User: The target is the antitoxin Xre/MbcA/ParS-like toxin-binding domain-containing protein.

Target sequence: MTRPDPISTSPLAKQAFDIIQHLDKLVGPAEAQMWMLRGNELLGGDNPVAAIKDRRLPDVRKAVRAVAMEKGLFAEPFLPPSQRK

Starting minibinder: SLSIKELARSQMKLAFRFLEIIRVNKGKSADYVFRSGAGRNLIELFIDRAAEMPGFSKEKEKELREALKTAKSKNEFKRRVEEILQ

Here is the predicted structure of the unmutated complex.
């Protein structure tokens, strides 16, 4: 008998973890983890983890797409500094 | 900016948040999820993420994994994680 994959037994948790792995590639693991815990204007001020728990995964995916667009736009100096103020 | 320990604390904070996602989704107690194979393997994934950070202590990684193996409750594990990463 095989042990179930912990993420596969909760599809919501699996999709949330996939989002972190995607962010890792966009901004690196350090920023990805902080992004998940930080209040986000595209989520009405909620952090992404809270939004996922409230079943707002599509909204979180839109917020991730915004990160991807900013990253893609900033081969140039348009991107805000990586540090927070 | 954040120190290596602060970043590791954030990975473990995410682990606890993901346990809450599983708990709510399955309608179980926090300790049920923590003791389950699913919950423990999820925590291991986040320990892996902390351990992959350049400069994170191998001794602290070992302490985190030992705490996971031996803690009898989620709250005990959380306290030990805070001590290890302080």
């Amino acid at each position: 008998m095989t042990r179930p994959d912990p993420i596969s037994t909760s599809p919501l948790a699996k999709q949330a973890f996939d989002i972190i792995q995607h962010l890792d590639k966009l901004v690196g693991p350090a920023e990805a983890q902080m992004w998940m815990l930080r209040g986000n204007e595209l989520l009405g001020g909620d952090n992404p983890v809270a939004a996922i728990k409230d079943r707002r995964l599509p909204d979180v995916r839109k917020a991730v797409r915004a990160v991807a667009m900013e990253k893609g736009l900033f081969a140039e100096p348009f991107l805000p500094p990586s540090q927070r103020k | 900016s954040l120190s290596i320990k602060e970043l590791a604390r954030s990975q473990m904070k995410l682990a606890f948040r993901f346990l809450e996602i599983i708990r709510v989704n399955k309608g179980k107690s926090a300790d049920y999820v923590f003791r389950s194979g699913a919950g423990r393997n999820l925590i291991e994934l986040f320990i892996d993420r902390a351990a992959e950070m350049p400069g994170f202590s191998k001794e602290k990684e070992k302490e985190l994994r030992e705490a996971l193996k031996t803690a009898k409750s989620k709250n005990e594990f959380k306290r030990r994680v805070e001590e290890i990463l302080q």

Advisor: All structures and changes in binding discussed here are computed predictions, with no measurement to confirm them.

User: What does L7N do to the binder?

Advisor: It ranks far worse than the parent. Binder L7, in helix 1, rests against target A30 and makes a backbone hydrogen bond to target Q33. With asparagine, the model cannot place the binder reliably, which suggests that a polar amide is a poor stand-in for leucine's hydrophobic surface.

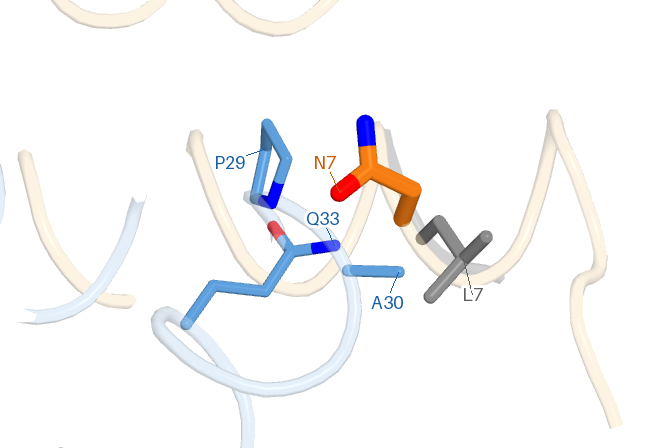
L7N laid onto the parent's pose near target P29, A30 and Q33, with the old side chain gray, the new one orange and target residues blue. The close-ups each come from a single predicted structure, whose polar contacts are dashed; the text goes by what most predictions agree on, which may be fewer bonds.

User: What about N41E, in helix 3?

Advisor: This candidate is predicted to bind worse. Both side chains touch target P6, so the contacts do not explain the drop. The added negative charge may be unwelcome near target D5.

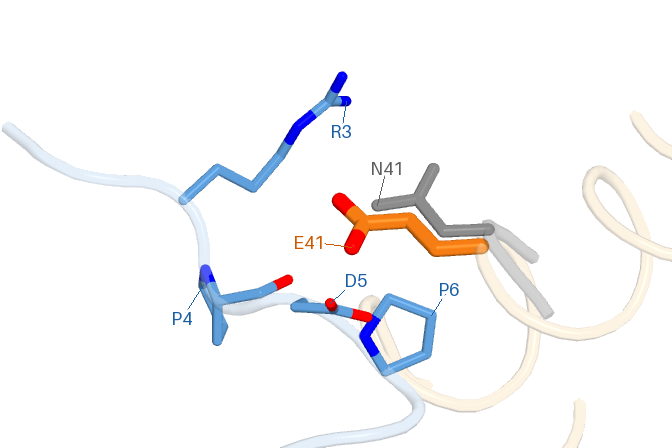
N41E beside target R3, P4, D5 and P6.

User: How does R17A fare in helix 1?

Advisor: It ranks about the same, and the parent stays. Alanine still meets target V49, although binder N25 loses its hydrogen bond to target R55. Arginine's length and charge appear dispensable here.

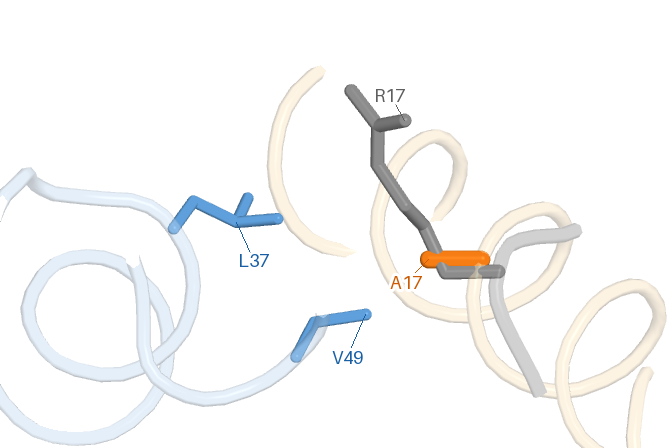
R17A with target L37 and V49.

User: And K13L together with N41L?

Advisor: The pair is predicted to impair binding severely. In the parent, binder K13 lies against target L37 and binder N41 against target P6. Leucine might seem suited to such nonpolar neighbors, yet no dependable pose emerges. Neither substitution can be blamed individually.

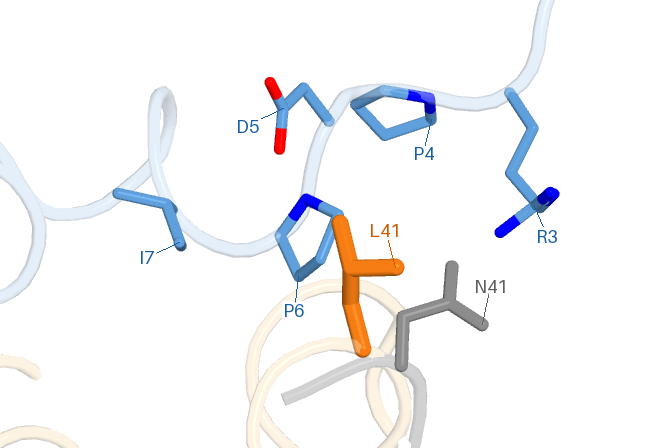
N41L laid onto the parent's pose near target D5, P6 and I7.

User: What happens with L7A?

Advisor: The candidate ranks far worse. The binder's placement becomes uncertain, leaving no clear counterpart to leucine's contacts with target A30 and Q33. Since both small, nonpolar alanine and polar asparagine fare badly, the position probably needs hydrophobic bulk.

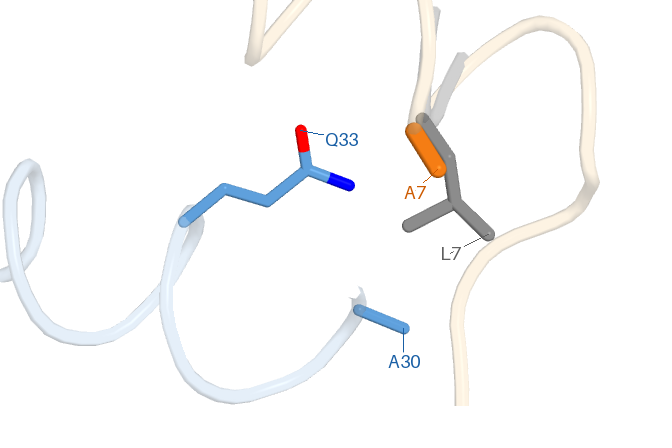
L7A laid onto the parent's pose beside target A30 and Q33.

User: What comes of N25D with Q86N?

Advisor: This candidate is predicted to bind far better and becomes the parent. Binder N25, in helix 1, hydrogen-bonds to target R55. Aspartate makes that a salt bridge, nestles against target S10 and L12, and hydrogen-bonds to S10 and the L12 backbone. Binder L14 also gains contact with target I20 and M36, and binder I22 with target S10.

The binder's terminal residue 86 has no lasting target contact in either form. Aspartate is therefore the likelier cause, its carboxylate suiting both the arginine and the nearby hydrogen-bond donors, though this candidate does not separate the substitutions.

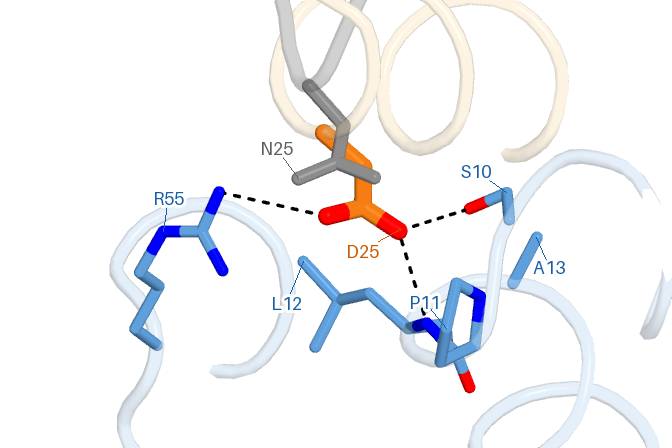
N25D among target S10, L12, A13 and R55.

User: How about L14Y, in helix 1?

Advisor: Predicted binding is much worse. Binder L14 fits among target I20, Q33, M36 and L37, whereas the tyrosine candidate has no trustworthy pose. A rigid ring tipped with a hydroxyl is probably too large or too polar for this mostly hydrophobic site.

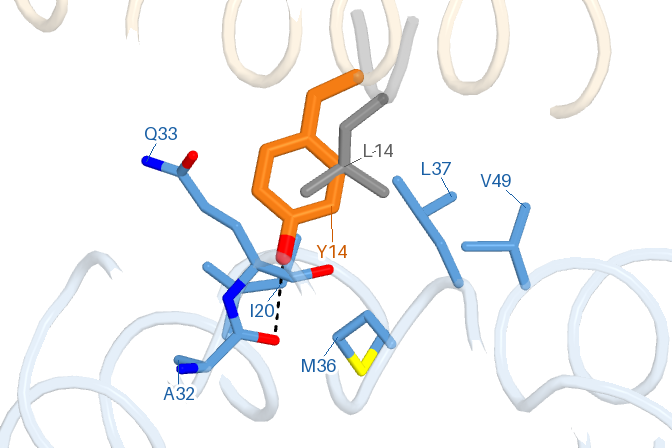
L14Y amid target I20, Q33, M36 and L37.

User: What if R17E is combined with D25N?

Advisor: Together they rank worse. Binder E17 keeps the contact with target V49 and adds a salt bridge to target K53. Binder N25 retains the hydrogen bond to target S10 but gives up aspartate's other contacts, including those with target L12 and R55. Binder V24 also parts from target K53, and binder K26 from target S10. Weakening the network at binder position 25 plausibly outweighs the new bridge, but the effects are not separated.

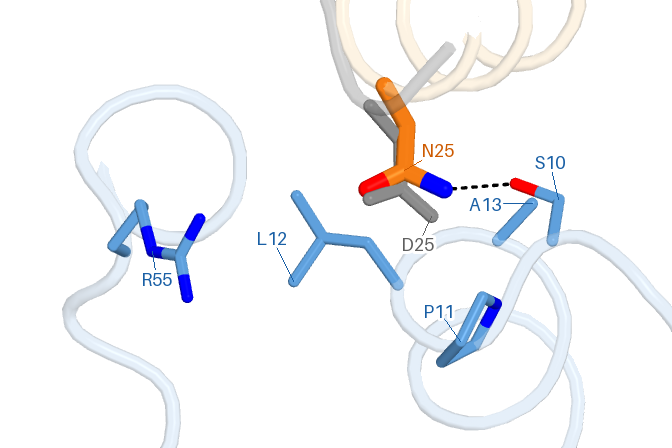
D25N with target S10, L12 and R55.

User: What does F46R do in helix 3?

Advisor: It ranks far worse. Binder F46 sits against target F17 and I20, while arginine only grazes I20. The likely cost is replacing an aromatic ring with a charged group on a hydrophobic patch.

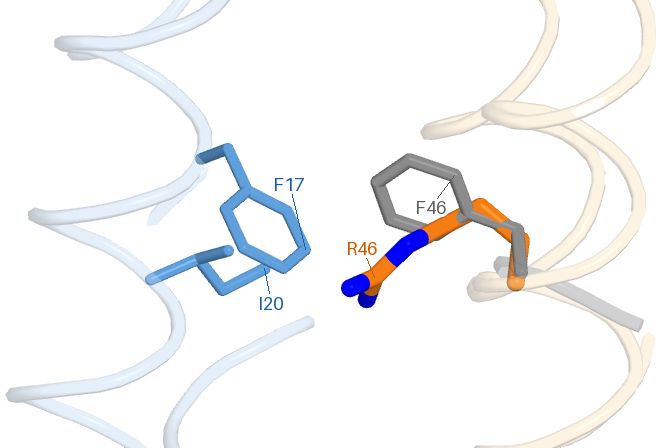
F46R facing target F17 and I20.

User: And S10M, in helix 1?

Advisor: S10M is predicted to improve binding and is carried forward. Serine touches only target Q33, while methionine also reaches target M34. A larger nonpolar side chain presumably covers this stretch of target helix more fully.

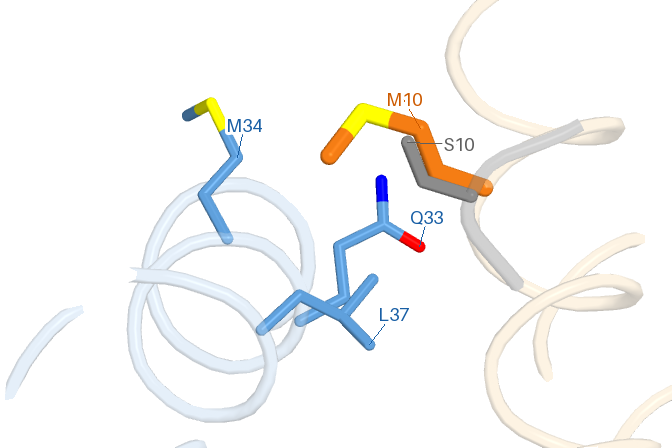
S10M alongside target Q33, M34 and L37.

User: How does V24I compare in that same helix?

Advisor: It ranks worse than the parent. Valine and isoleucine both lean on target K53. Binder M10 even gains contact with target L37, and binder R23 moves away from the like charge of target K53, so the contacts leave the decline unexplained.

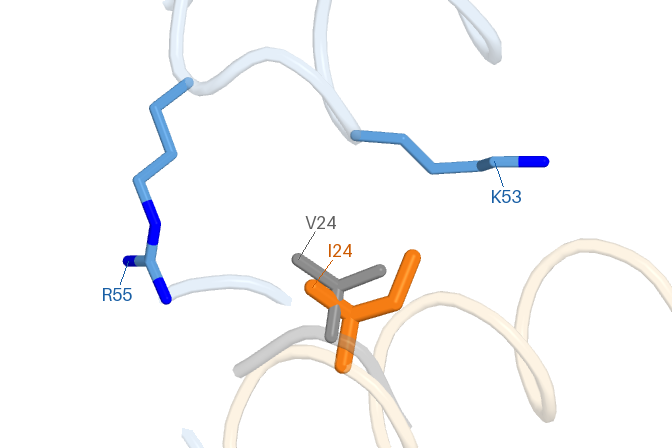
V24I near target K53 and R55.

User: What about R49Q, in helix 3?

Advisor: The prediction is for far worse binding. Binder R49 lies along target F17 and I20 and forms a salt bridge with target D24. Glutamine, shorter and neutral, merely brushes F17. Binder F18 shifts from target M36 toward target A13 and I20, and binder L7 loses its backbone hydrogen bond to target Q33. Arginine seems to supply both the reach and the charge this site needs.

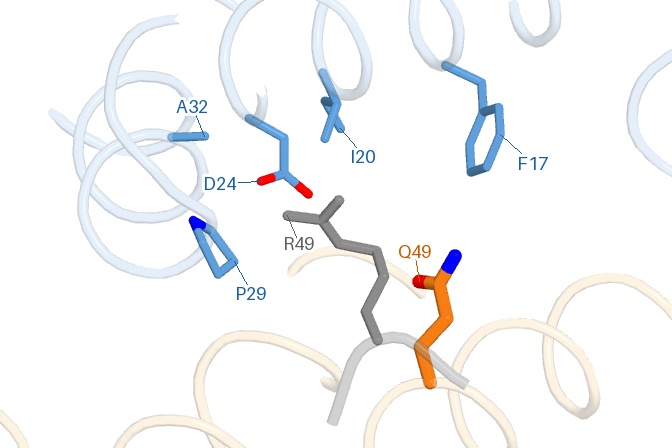
R49Q with target F17, I20 and D24.

User: What is the effect of V24E plus D25E?

Advisor: The combination ranks worse. Binder E24 forms a salt bridge with target K53 in place of valine's packing. Binder E25 keeps the contacts with target S10 and L12 but loses the bridge to target R55. Glutamate's extra length may misplace the charge, although either substitution could be responsible.

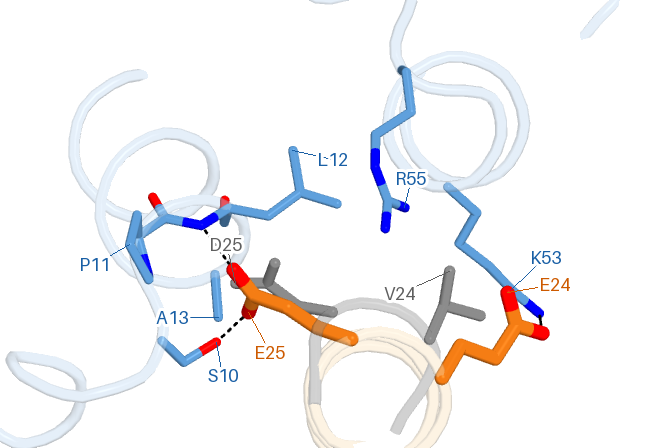
V24E and D25E near target S10, L12, K53 and R55.

User: And L42I, in helix 3?

Advisor: This one ranks better and becomes the new parent. Leucine contacts target I7, and isoleucine adds target F17. Binder F18 and F46 pick up target I20, while binder R49 leaves it and binder F18 leaves target M36. Branching closer to the backbone may fit this hydrophobic patch more snugly.

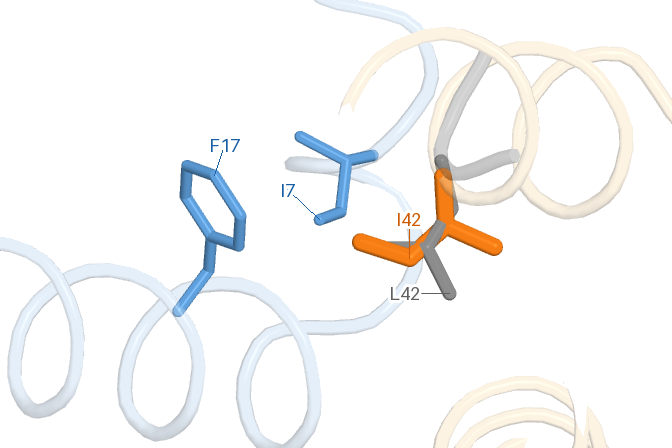
L42I against target I7 and F17.

User: What does D25A do?

Advisor: It is predicted to impair binding greatly. Alanine has only glancing contact with target L12 and R55, and aspartate's hydrogen bonds and salt bridge are gone. Binder K26 also lets go of target T9, and binder Q11 loses its backbone hydrogen bond to target Q33. As a lone substitution, this supports the inference that the aspartate anchors this end of helix 1.

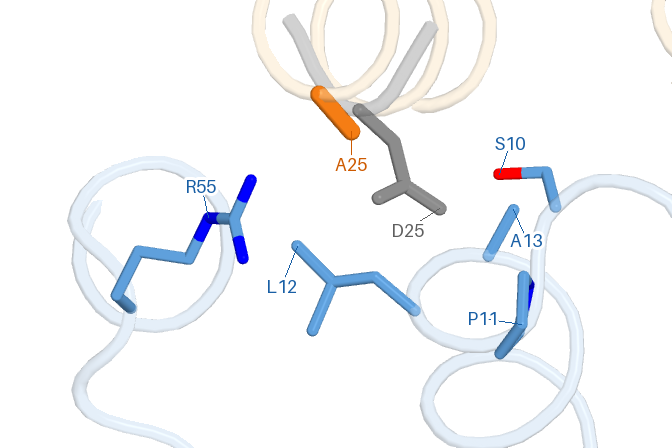
D25A with target S10, L12 and R55.

User: How does Q11N fare, in helix 1?

Advisor: Predicted binding is essentially unchanged, so the parent is kept. Binder Q11 packs and hydrogen-bonds with target Q33, which the shorter asparagine scarcely reaches. Binder D25 loses its hydrogen bond to target S10, while binder F18 gains target M36 and binder K26 gains target I7. Either such shifts compensate, or glutamine's contacts contribute little.

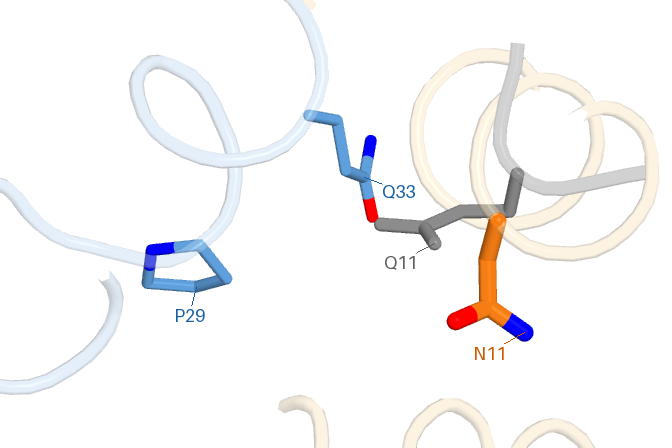
Q11N near target P29 and Q33.

User: And M10L?

Advisor: It ranks level with the parent and is not adopted. Methionine here spans target Q33, M34 and L37. Leucine touches only Q33, and binder Q11 loses its backbone hydrogen bond to that residue. The advantage over serine may therefore come from nonpolar bulk more than from reaching target M34.

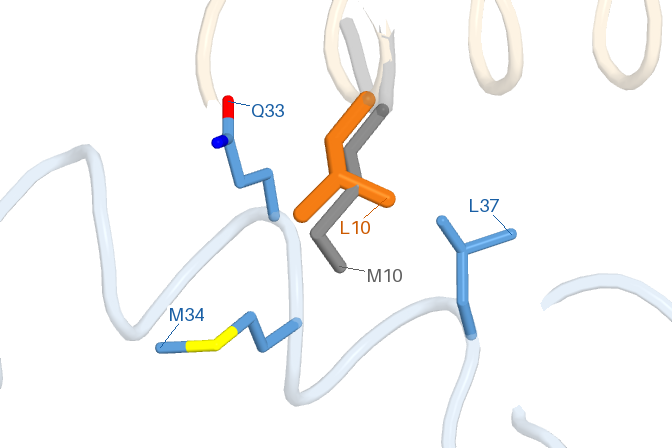
M10L beside target Q33, M34 and L37.

User: Which design is best overall?

Advisor: The one carrying S10M, N25D, L42I and Q86N. It ranks far better than the starting binder, and its interface is predicted with confidence.

Final sequence: SLSIKELARMQMKLAFRFLEIIRVDKGKSADYVFRSGAGRNIIELFIDRAAEMPGFSKEKEKELREALKTAKSKNEFKRRVEEILN

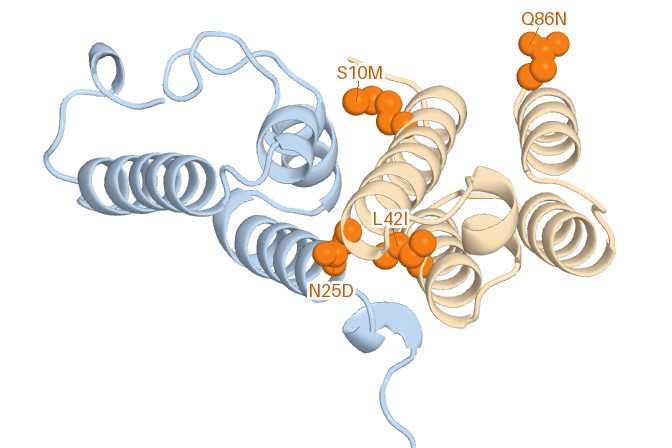
The final complex, with the target pale blue, the binder pale orange and the side chains that differ from the start as orange spheres.

User: What does this target want from a binder?

Advisor: The predictions favor a hydrophobic core with well-placed charges at its edges. In binder helix 1, they favor leucine at 7 against target A30, leucine at 14 against target Q33 and L37, and methionine or leucine at 10. Binder F18 and I21 also cover hydrophobic target surface, though neither is varied. In helix 3, they favor isoleucine at 42 and phenylalanine at 46, around target I7, F17 and I20.

The preferred charges are binder D25, engaging target S10, the L12 backbone and R55, and binder R49, paired with target D24. Binder positions 11 and 17 appear more forgiving, accepting asparagine and alanine respectively.

The predictions argue against small or polar residues at binder position 7, tyrosine at 14, isoleucine at 24, glutamate at 41, arginine at 46, leucines at both 13 and 41, and removing the charge at 25 or 49. Nor do they favor a new salt bridge to target K53 when it comes with losing the one to target R55.